Researcher: The target is a probable oxidoreductase from Nonlabens ulvanivorans, possibly just one domain of it.

Its sequence is: MKKIIYILAAIAVLSCKESENKALEKEVVQVVAQDATIEITPILTDSISVRALDYGNGNYWYAGSKGSYGSIDVTTGSPTRGLIKLNEDEDVEFRSIATTSNYTYILTAGNPALIYKIAHKDGAVEHVYTEVEERVFYDSMKFWNDDEGIAMGDPMGGCFSIIKTYDGGKTWGETSMYRITRFCSR

The starting 94-residue minibinder is: HKKSSKLYFIKIKNARYFANDDGPLPAYEKEEFETDDGPKFEVDKYMIMDKGNLTVLIAITSDDDDDDDDDEDDEEIIREILEPLLDWLMEFLR

Structure prediction before any mutation:
């Protein structure tokens, strides 16, 4: 059991709790906990790895292995599941996710690097990027606004993987001749 | 290489005071958790406040061994990871 992390957090919480007890006894007198309830809803029980989570448009979003993704209504907890398959023999593993006002984007780890754009309005999925490179690896993706976003990964194998969009994910990569979407260390 | 995740949606109703604590919401956190005898777990969670309720999407990922029989392991892991987290959260609601 990795209680060491929780023990350190518990020690910090206990220390804060002692200090907070002095301050909180002054301010938080009431029985707020008496009104609180906790509901837990299992979403996924299959043999699928989920390493990408996000929130947008009133939903949590997730993406993972075997082409699996989905959304969860943040108010009701109701899930909507999706599945993307390249072909019957290949598993797609998503590792990165980002959400804008009208779209959620999911991106695979490793080769091939694939980006899918999911419309919030109707769940329509569009394949918007492909990169087939032996050493490609992305592990994060983020948008500054509805139009501009970046995806990047650690320098596994000595090269960074970096791509950008300026048009809401319609095109990705370095469309500017003065930008490099990939470079190697050294 | 072969990993699997348990994914939960958690809703804590009437958590208004939680929003006054610390740290802005929405928040994404990733933690590594390791049992003394057992496998290593990664915990990813995304938390937001929705209409006075704290909600959490939490993914608990571990190595996907060939089965053990594992329904009891799953419950034990949830009890060992989820219950302490929920107890900790409930303490802020008191």
């Amino acid at each position: 059991m990795k209680k060491i992390i929780y023990i350190l957090a518990a020690i910090a919480v206990l220390s804060c709790k002692e200090s907070e007890n002095k301050a909180l006894e002054k301010e938080v007198v009431q029985v707020v906990a008496q009104d609180a309830t906790i509901e837990i809803t299992p979403i996924l029980t299959d043999s699928i790895s989920v390493r990408a989570l996000d929130y947008g448009n009133g939903n949590y979003w997730y993406a993972g292995s075997k082409g699996s993704y989905g959304s969860i209504d943040v108010t009701t907890g109701s899930p909507t599941r999706g599945l993307i398959k390249l072909n019957e023999d290949e598993d797609v593993e998503f590792r990165s996710i980002a959400t804008t006002s009208n779209y959620t984007y999911i991106l695979t780890a490793g080769n091939p690097a694939l980006i899918y754009k999911i419309a919030h309005k109707d769940g329509a999925v569009e394949h918007v990027y492909t990169e087939v490179e032996e050493r490609v690896f992305y592990d994060s993706m983020k948008f500054w606004n509805d139009d501009e976003g970046i995806a990047m990964g650690d320098p596994m194998g000595g090269c960074f993987s970096i791509i950008k969009t300026y048009d809401g994910g319609k095109t990705w990569g370095e469309t500017s001749m003065y930008r490099i979407t990939r470079f190697c260390s050294r | 290489h072969k990993k699997s995740s348990k994914l939960y949606f958690i809703k804590i109703k009437n958590a208004r005071y939680f929003a006054n604590d610390d740290g802005p919401l929405p928040a994404y956190e990733k933690e590594e958790f390791e049992t003394d005898d057992g496998p290593k777990f990664e915990v990813d969670k995304y938390m937001i406040m929705d209409k006075g309720n704290l909600t959490v999407l939490i993914a608990i990922t571990s190595d996907d061994d060939d089965d053990d029989d594992d329904d009891e392991d799953d419950e034990e892991i949830i009890r060992e990871i989820l219950e302490p987290l929920l107890d900790w959260l409930m303490e802020f609601l008191r």

Where does it sit?

Modeller: Its first strand pairs with the target's backbone from Thr37 to Ile48, and neighbouring strands cover the target's Leu53, Tyr60 and Val74. All structures and binding outcomes here are computed, and none has been measured.

Researcher: Is the binder's Ala59→Asn mutant predicted to outperform the starting template?

Modeller: No, they perform alike. Ala59 grazes the target's Val50 and Leu53. Asn rests against both and hydrogen-bonds to Val50's backbone, but the binder shifts and loses a contact with the target's Val74, perhaps cancelling the benefit.

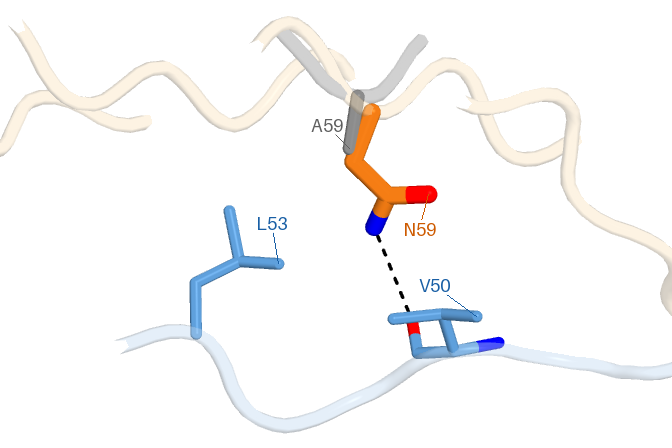
Ala59→Asn beside the target's Val50 and Leu53, with the old side chain gray, the new one orange and target residues blue. Only one of the repeated predictions is pictured each time, with dashes for its possible hydrogen bonds; the text goes by what most predictions agree on, which may be fewer bonds.

Researcher: Would Tyr8→Leu, Phe33→Asn and Thr35→Arg together be a gain or a loss?

Modeller: A large predicted loss, with no reliable pose. In the template, Tyr8 lies against the target's Ile40 and Pro42, Phe33 meets its Tyr6, and Thr35 has no stable partner. Removing the aromatic rings may cost hydrophobic contact, but no substitution is isolated.

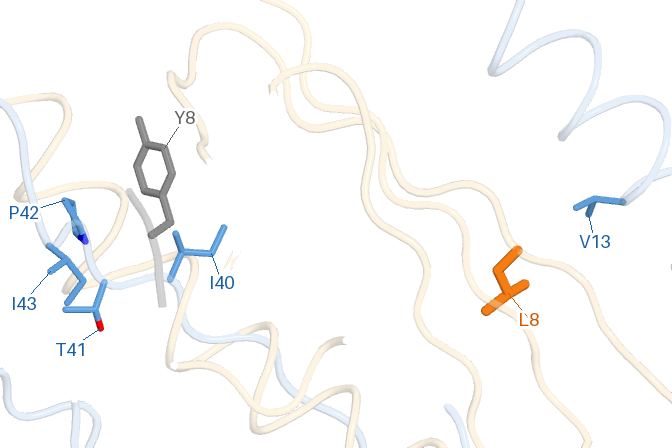
Tyr8→Leu laid onto the template's pose, near the target's Ile40 and Pro42.

Researcher: In what direction, if any, would Lys11→His move binding?

Modeller: Sharply downward, the prediction says. His keeps the backbone pairing with the target's Glu39 but loses the hydrogen bond to its Thr75 backbone, and the binder moves. Lysine's long, flexible side chain probably reaches where histidine cannot.

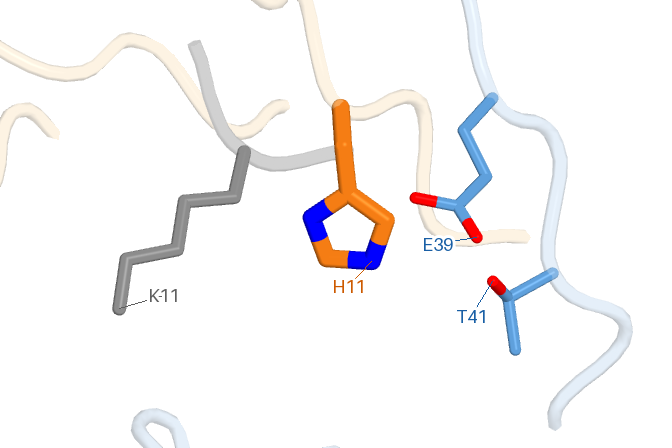
Lys11→His near the target's Glu39 and Thr41, with the old binder laid onto the new pose.

Researcher: Should Leu7→Gln, Glu34→Asp and Asp36→Asn go into affinity maturation?

Modeller: No; together they are expected to undermine binding severely, and no credible pose emerges. Leu7 nestles against the target's Ile43, Leu44 and Tyr62, while the other two positions contribute little contact. A polar amide in that greasy patch is the likeliest cause, though unproven.

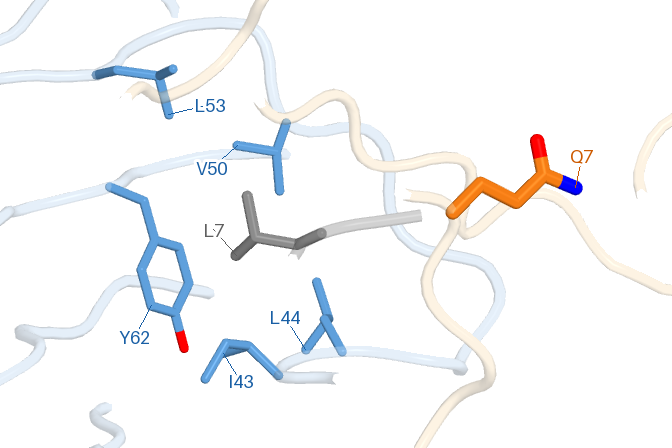
Leu7→Gln laid onto the template's pose, among the target's Ile43, Leu44 and Tyr62.

Researcher: Does a mutant with Ile10→Phe, Thr35→Tyr and Leu93→Trp outperform the template?

Modeller: No, it is predicted to underperform badly. Phe10 still touches the target's Ile40, and Tyr35 newly reaches its Ile5, Ile38 and Ile40. Position 93 leaves the edge of the target's Val32 and Ala33 for Ile162 and Tyr178. The combined bulk may push the binder into a poorer arrangement.

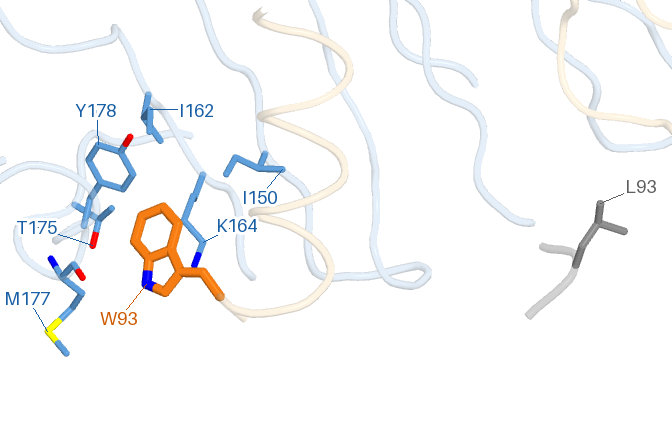
Leu93→Trp near the target's Ile162 and Tyr178, with the old binder laid onto the new pose.

Researcher: Would Lys13→His be a gain or a loss?

Modeller: A loss, as modelled. Lys13 forms a salt bridge with the target's Glu39. His keeps the backbone pairing with the target's Thr37 and leans on that residue, but the bridge disappears, plausibly because histidine is shorter and mostly uncharged.

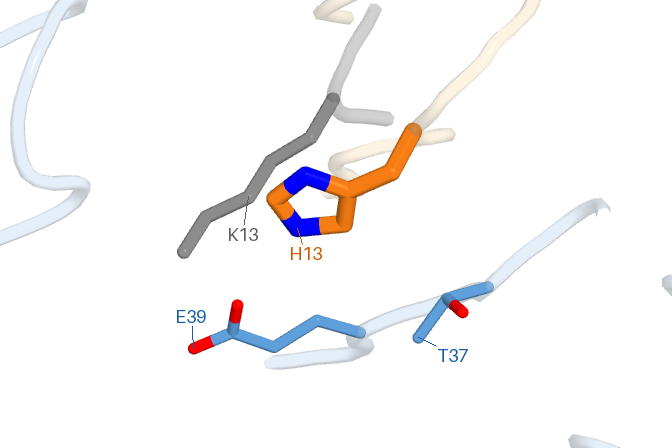
Lys13→His beside the target's Thr37 and Glu39.

Researcher: Which way would Tyr17→Ile, Glu34→Arg and Glu42→Asp move binding?

Modeller: Predicted binding stays put. Ile17 finds the target's Ile7 and Val31, where Tyr had no lasting contact, and position 34 remains unengaged. Asp42 preserves the salt bridge to the target's Arg51, so either acid seems to serve.

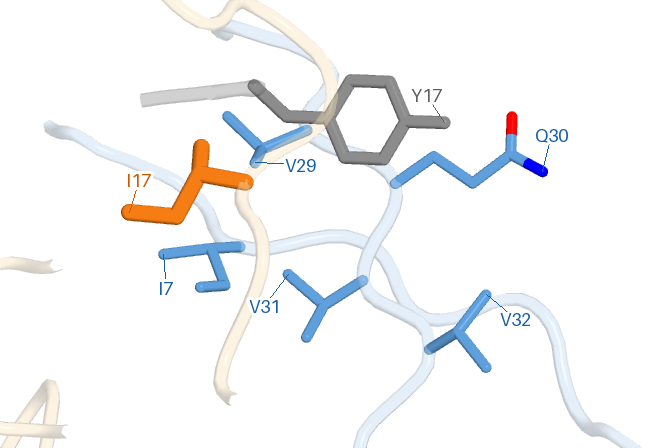
Tyr17→Ile near the target's Ile7 and Val31.

Researcher: Should Lys6→His, Phe9→Tyr and Tyr46→Phe go into affinity maturation?

Modeller: Yes; they are predicted to boost binding, and this mutant becomes the template. Tyr9 keeps phenylalanine's contacts, including the target's Ile43, Tyr60 and Ile72, and adds hydrogen bonds to the backbone of its Val74, Thr75 and Gly77. His6 rests on the target's Thr45, where Lys only skimmed Leu44. Phe46 largely gives up tyrosine's contacts with the target's Leu53, Asp54, Tyr55 and Tyr60. The shifted binder also pairs with the target's Gln34. Tyr9's hydroxyl is an attractive explanation, but the credit belongs to the set.

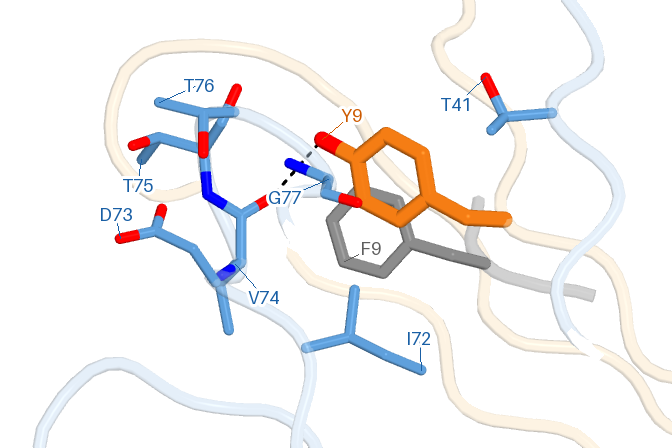
Phe9→Tyr beside the target's Ile72, Val74, Thr75 and Gly77.

Researcher: Does adding Ile10→His, Asp21→Tyr and Glu31→Leu outperform this template?

Modeller: No, it underperforms heavily in the prediction, with no dependable pose. In the template, Ile10 sits on the target's Ile38, Asp21 forms a salt bridge with its Lys26, and Glu31 brushes its Ile7. Either a more polar position 10 or the lost charge pair could be responsible.

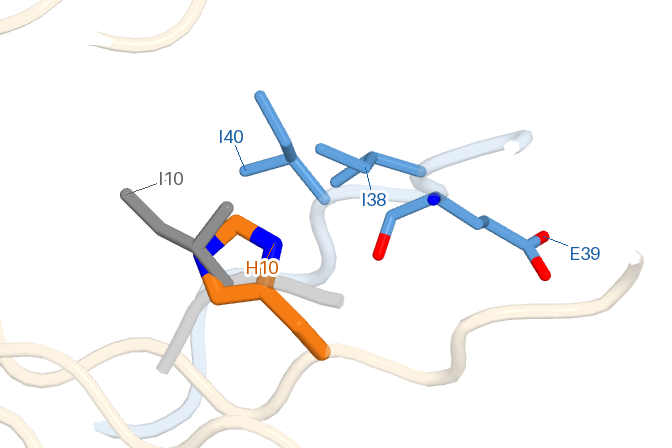
Ile10→His near the target's Ile38, Glu39 and Ile40.

Researcher: Would Leu25→Val, Asn53→Val and Trp88→Glu be a gain or a loss?

Modeller: A computed loss. Leu25 touches the target's Lys26, Asn53 hydrogen-bonds to its Thr75 backbone, and Trp88 covers its Ile7. No replacement holds a contact. Valine is shorter than leucine and lacks asparagine's amide, while glutamate suits a hydrophobic partner poorly, so each may contribute.

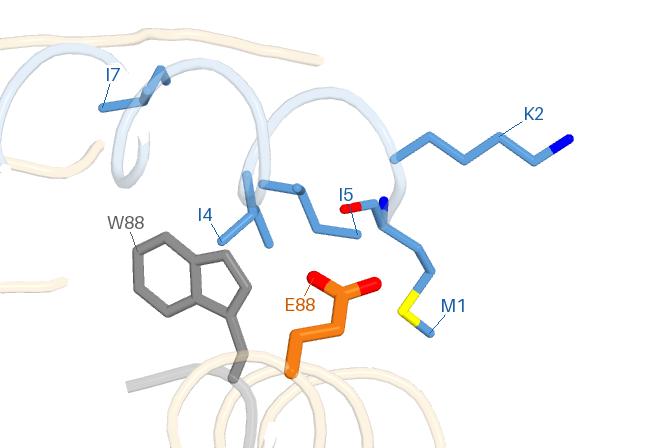
Trp88→Glu near the target's Ile4, Ile5 and Ile7.

Researcher: In what direction would Tyr9→Glu, Leu93→Met and Arg94→Leu move binding?

Modeller: Downward, by prediction. Glu9 hydrogen-bonds to the target's Tyr60, but loses the contact with its Ile72 and the bonds to its Val74, Thr75 and Gly77. Positions 93 and 94 drift from the target's Val31 to graze Ala33 and Ala36, and the binder's Lys13 loses its salt bridge. A charge replacing the ring at position 9 is my main suspect.

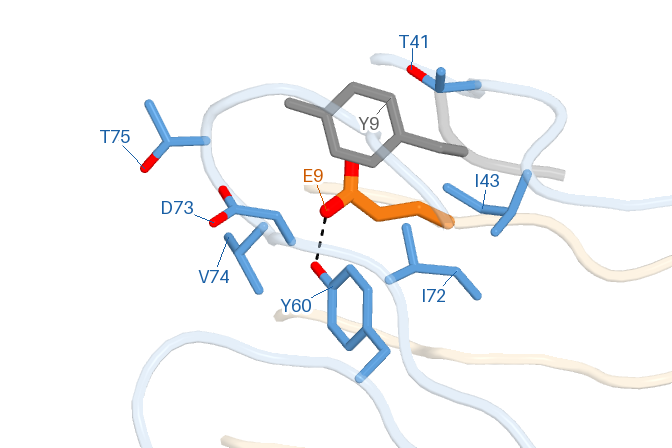
Tyr9→Glu among the target's Ile43, Tyr60, Ile72 and Val74.

Researcher: Should Lys13→Thr go into affinity maturation?

Modeller: No; it is expected to weaken binding. Thr adds hydrogen bonds to the target's Thr37 but gives up the salt bridge to its Glu39. Since histidine also loses that bridge and fares worse, a long, positive side chain seems to matter here.

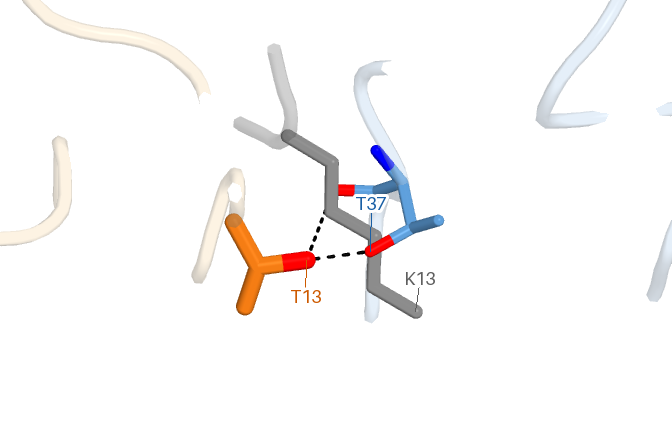
Lys13→Thr beside the target's Thr37, with the old binder laid onto the new pose.

Researcher: Does the Asp69→Gly mutant outperform the template?

Modeller: No, they are predicted to perform alike. Neither residue holds onto the target from this loop. Hydrogen bonds to the target's Glu25 and Lys26 lapse elsewhere, at no apparent cost.

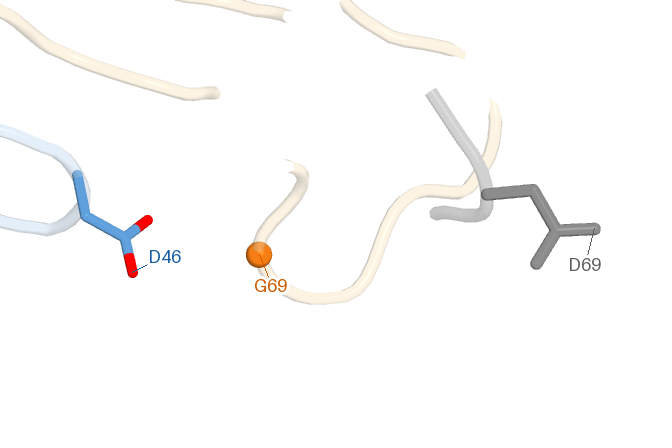
Asp69→Gly with the target's Asp46, the old binder laid onto the new pose.

Researcher: Would Phe18→Lys, Lys30→Glu and Glu31→Arg be a gain or a loss?

Modeller: A predicted loss. Phe18 pairs with the backbone of the target's Val29 and Gln30, and Lys keeps none of that. Glu30 removes a like-charge encounter with the target's Arg51 without forming a bridge, and Arg31 loses a faint touch on its Ile7. Loosened pairing along the binder's second strand may be the main cost.

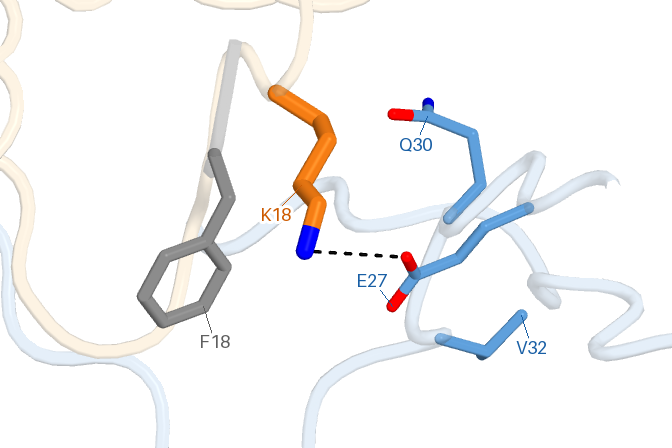
Phe18→Lys near the target's Glu27, Gln30 and Val32.

Researcher: Which way would Phe46→Leu move binding?

Modeller: Neither way, as modelled. Both side chains merely skim the target's Leu53, so the ring appears dispensable in this pose.

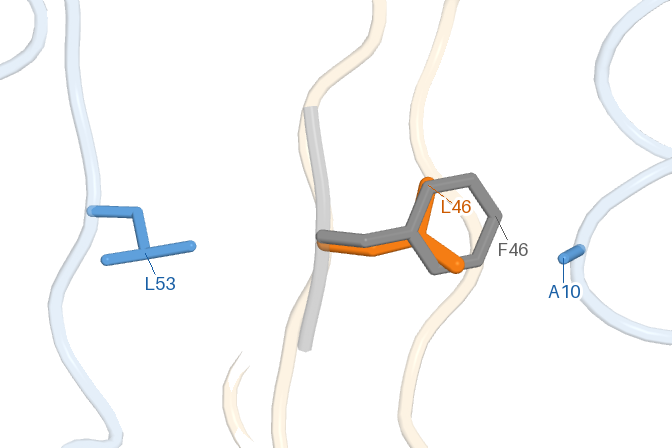
Phe46→Leu with the target's Ala10 and Leu53.

Researcher: Should Leu82→Arg go into affinity maturation?

Modeller: Yes; it is predicted to boost binding and becomes the template. From the binder's helix, Leu82 touches the target's Ile40. Arg instead lies along the target's Ile38 and hydrogen-bonds to its backbone. Arginine probably suits this strand because it combines a greasy stem with a hydrogen-bonding tip.

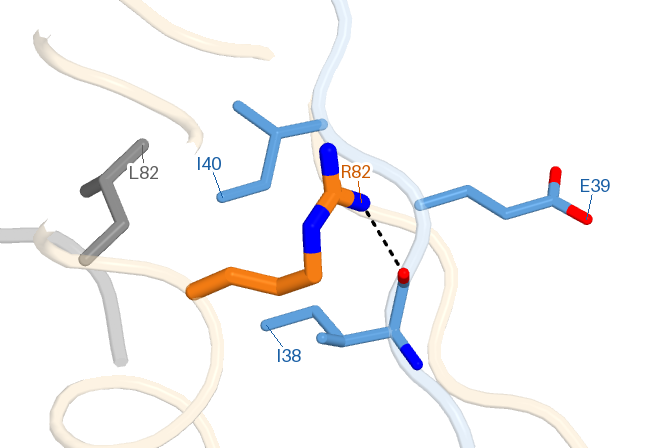
Leu82→Arg beside the target's Ile38, Glu39 and Ile40.

Researcher: Which design is best overall?

Modeller: The one carrying Lys6→His, Phe9→Tyr, Tyr46→Phe and Leu82→Arg. It is predicted to bind far better than the starting design, with a confidently modelled interface.

Its sequence is: HKKSSHLYYIKIKNARYFANDDGPLPAYEKEEFETDDGPKFEVDKFMIMDKGNLTVLIAITSDDDDDDDDDEDDEEIIREIREPLLDWLMEFLR

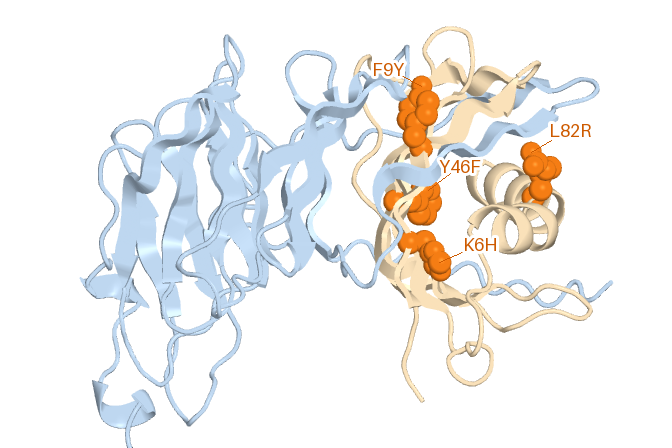
The whole final complex, with the target pale blue, the binder pale orange and side chains that differ from the start as orange spheres.

Researcher: What does this target want from a binder?

Modeller: The predictions favor extended backbone pairing, through binder positions 7 to 20, along the target from Leu44 back to Glu27. The best-isolated preferences are Lys11, reaching the target's Thr75 backbone, Lys13, bridging to its Glu39, and Arg82, bonding to its Ile38 backbone.

Grouped substitutions suggest hydrophobic side chains at binder positions 7 and 10, rings at 8 and 18, and tyrosine at 9, where it can both cover the target's hydrophobic patch and bond to the adjoining loop. Binder positions 46, 59 and 69 tolerate the substitutions tried. The predictions argue against shortening either lysine and, less certainly, against putting polar or charged residues at those hydrophobic positions or adding several bulky rings at once.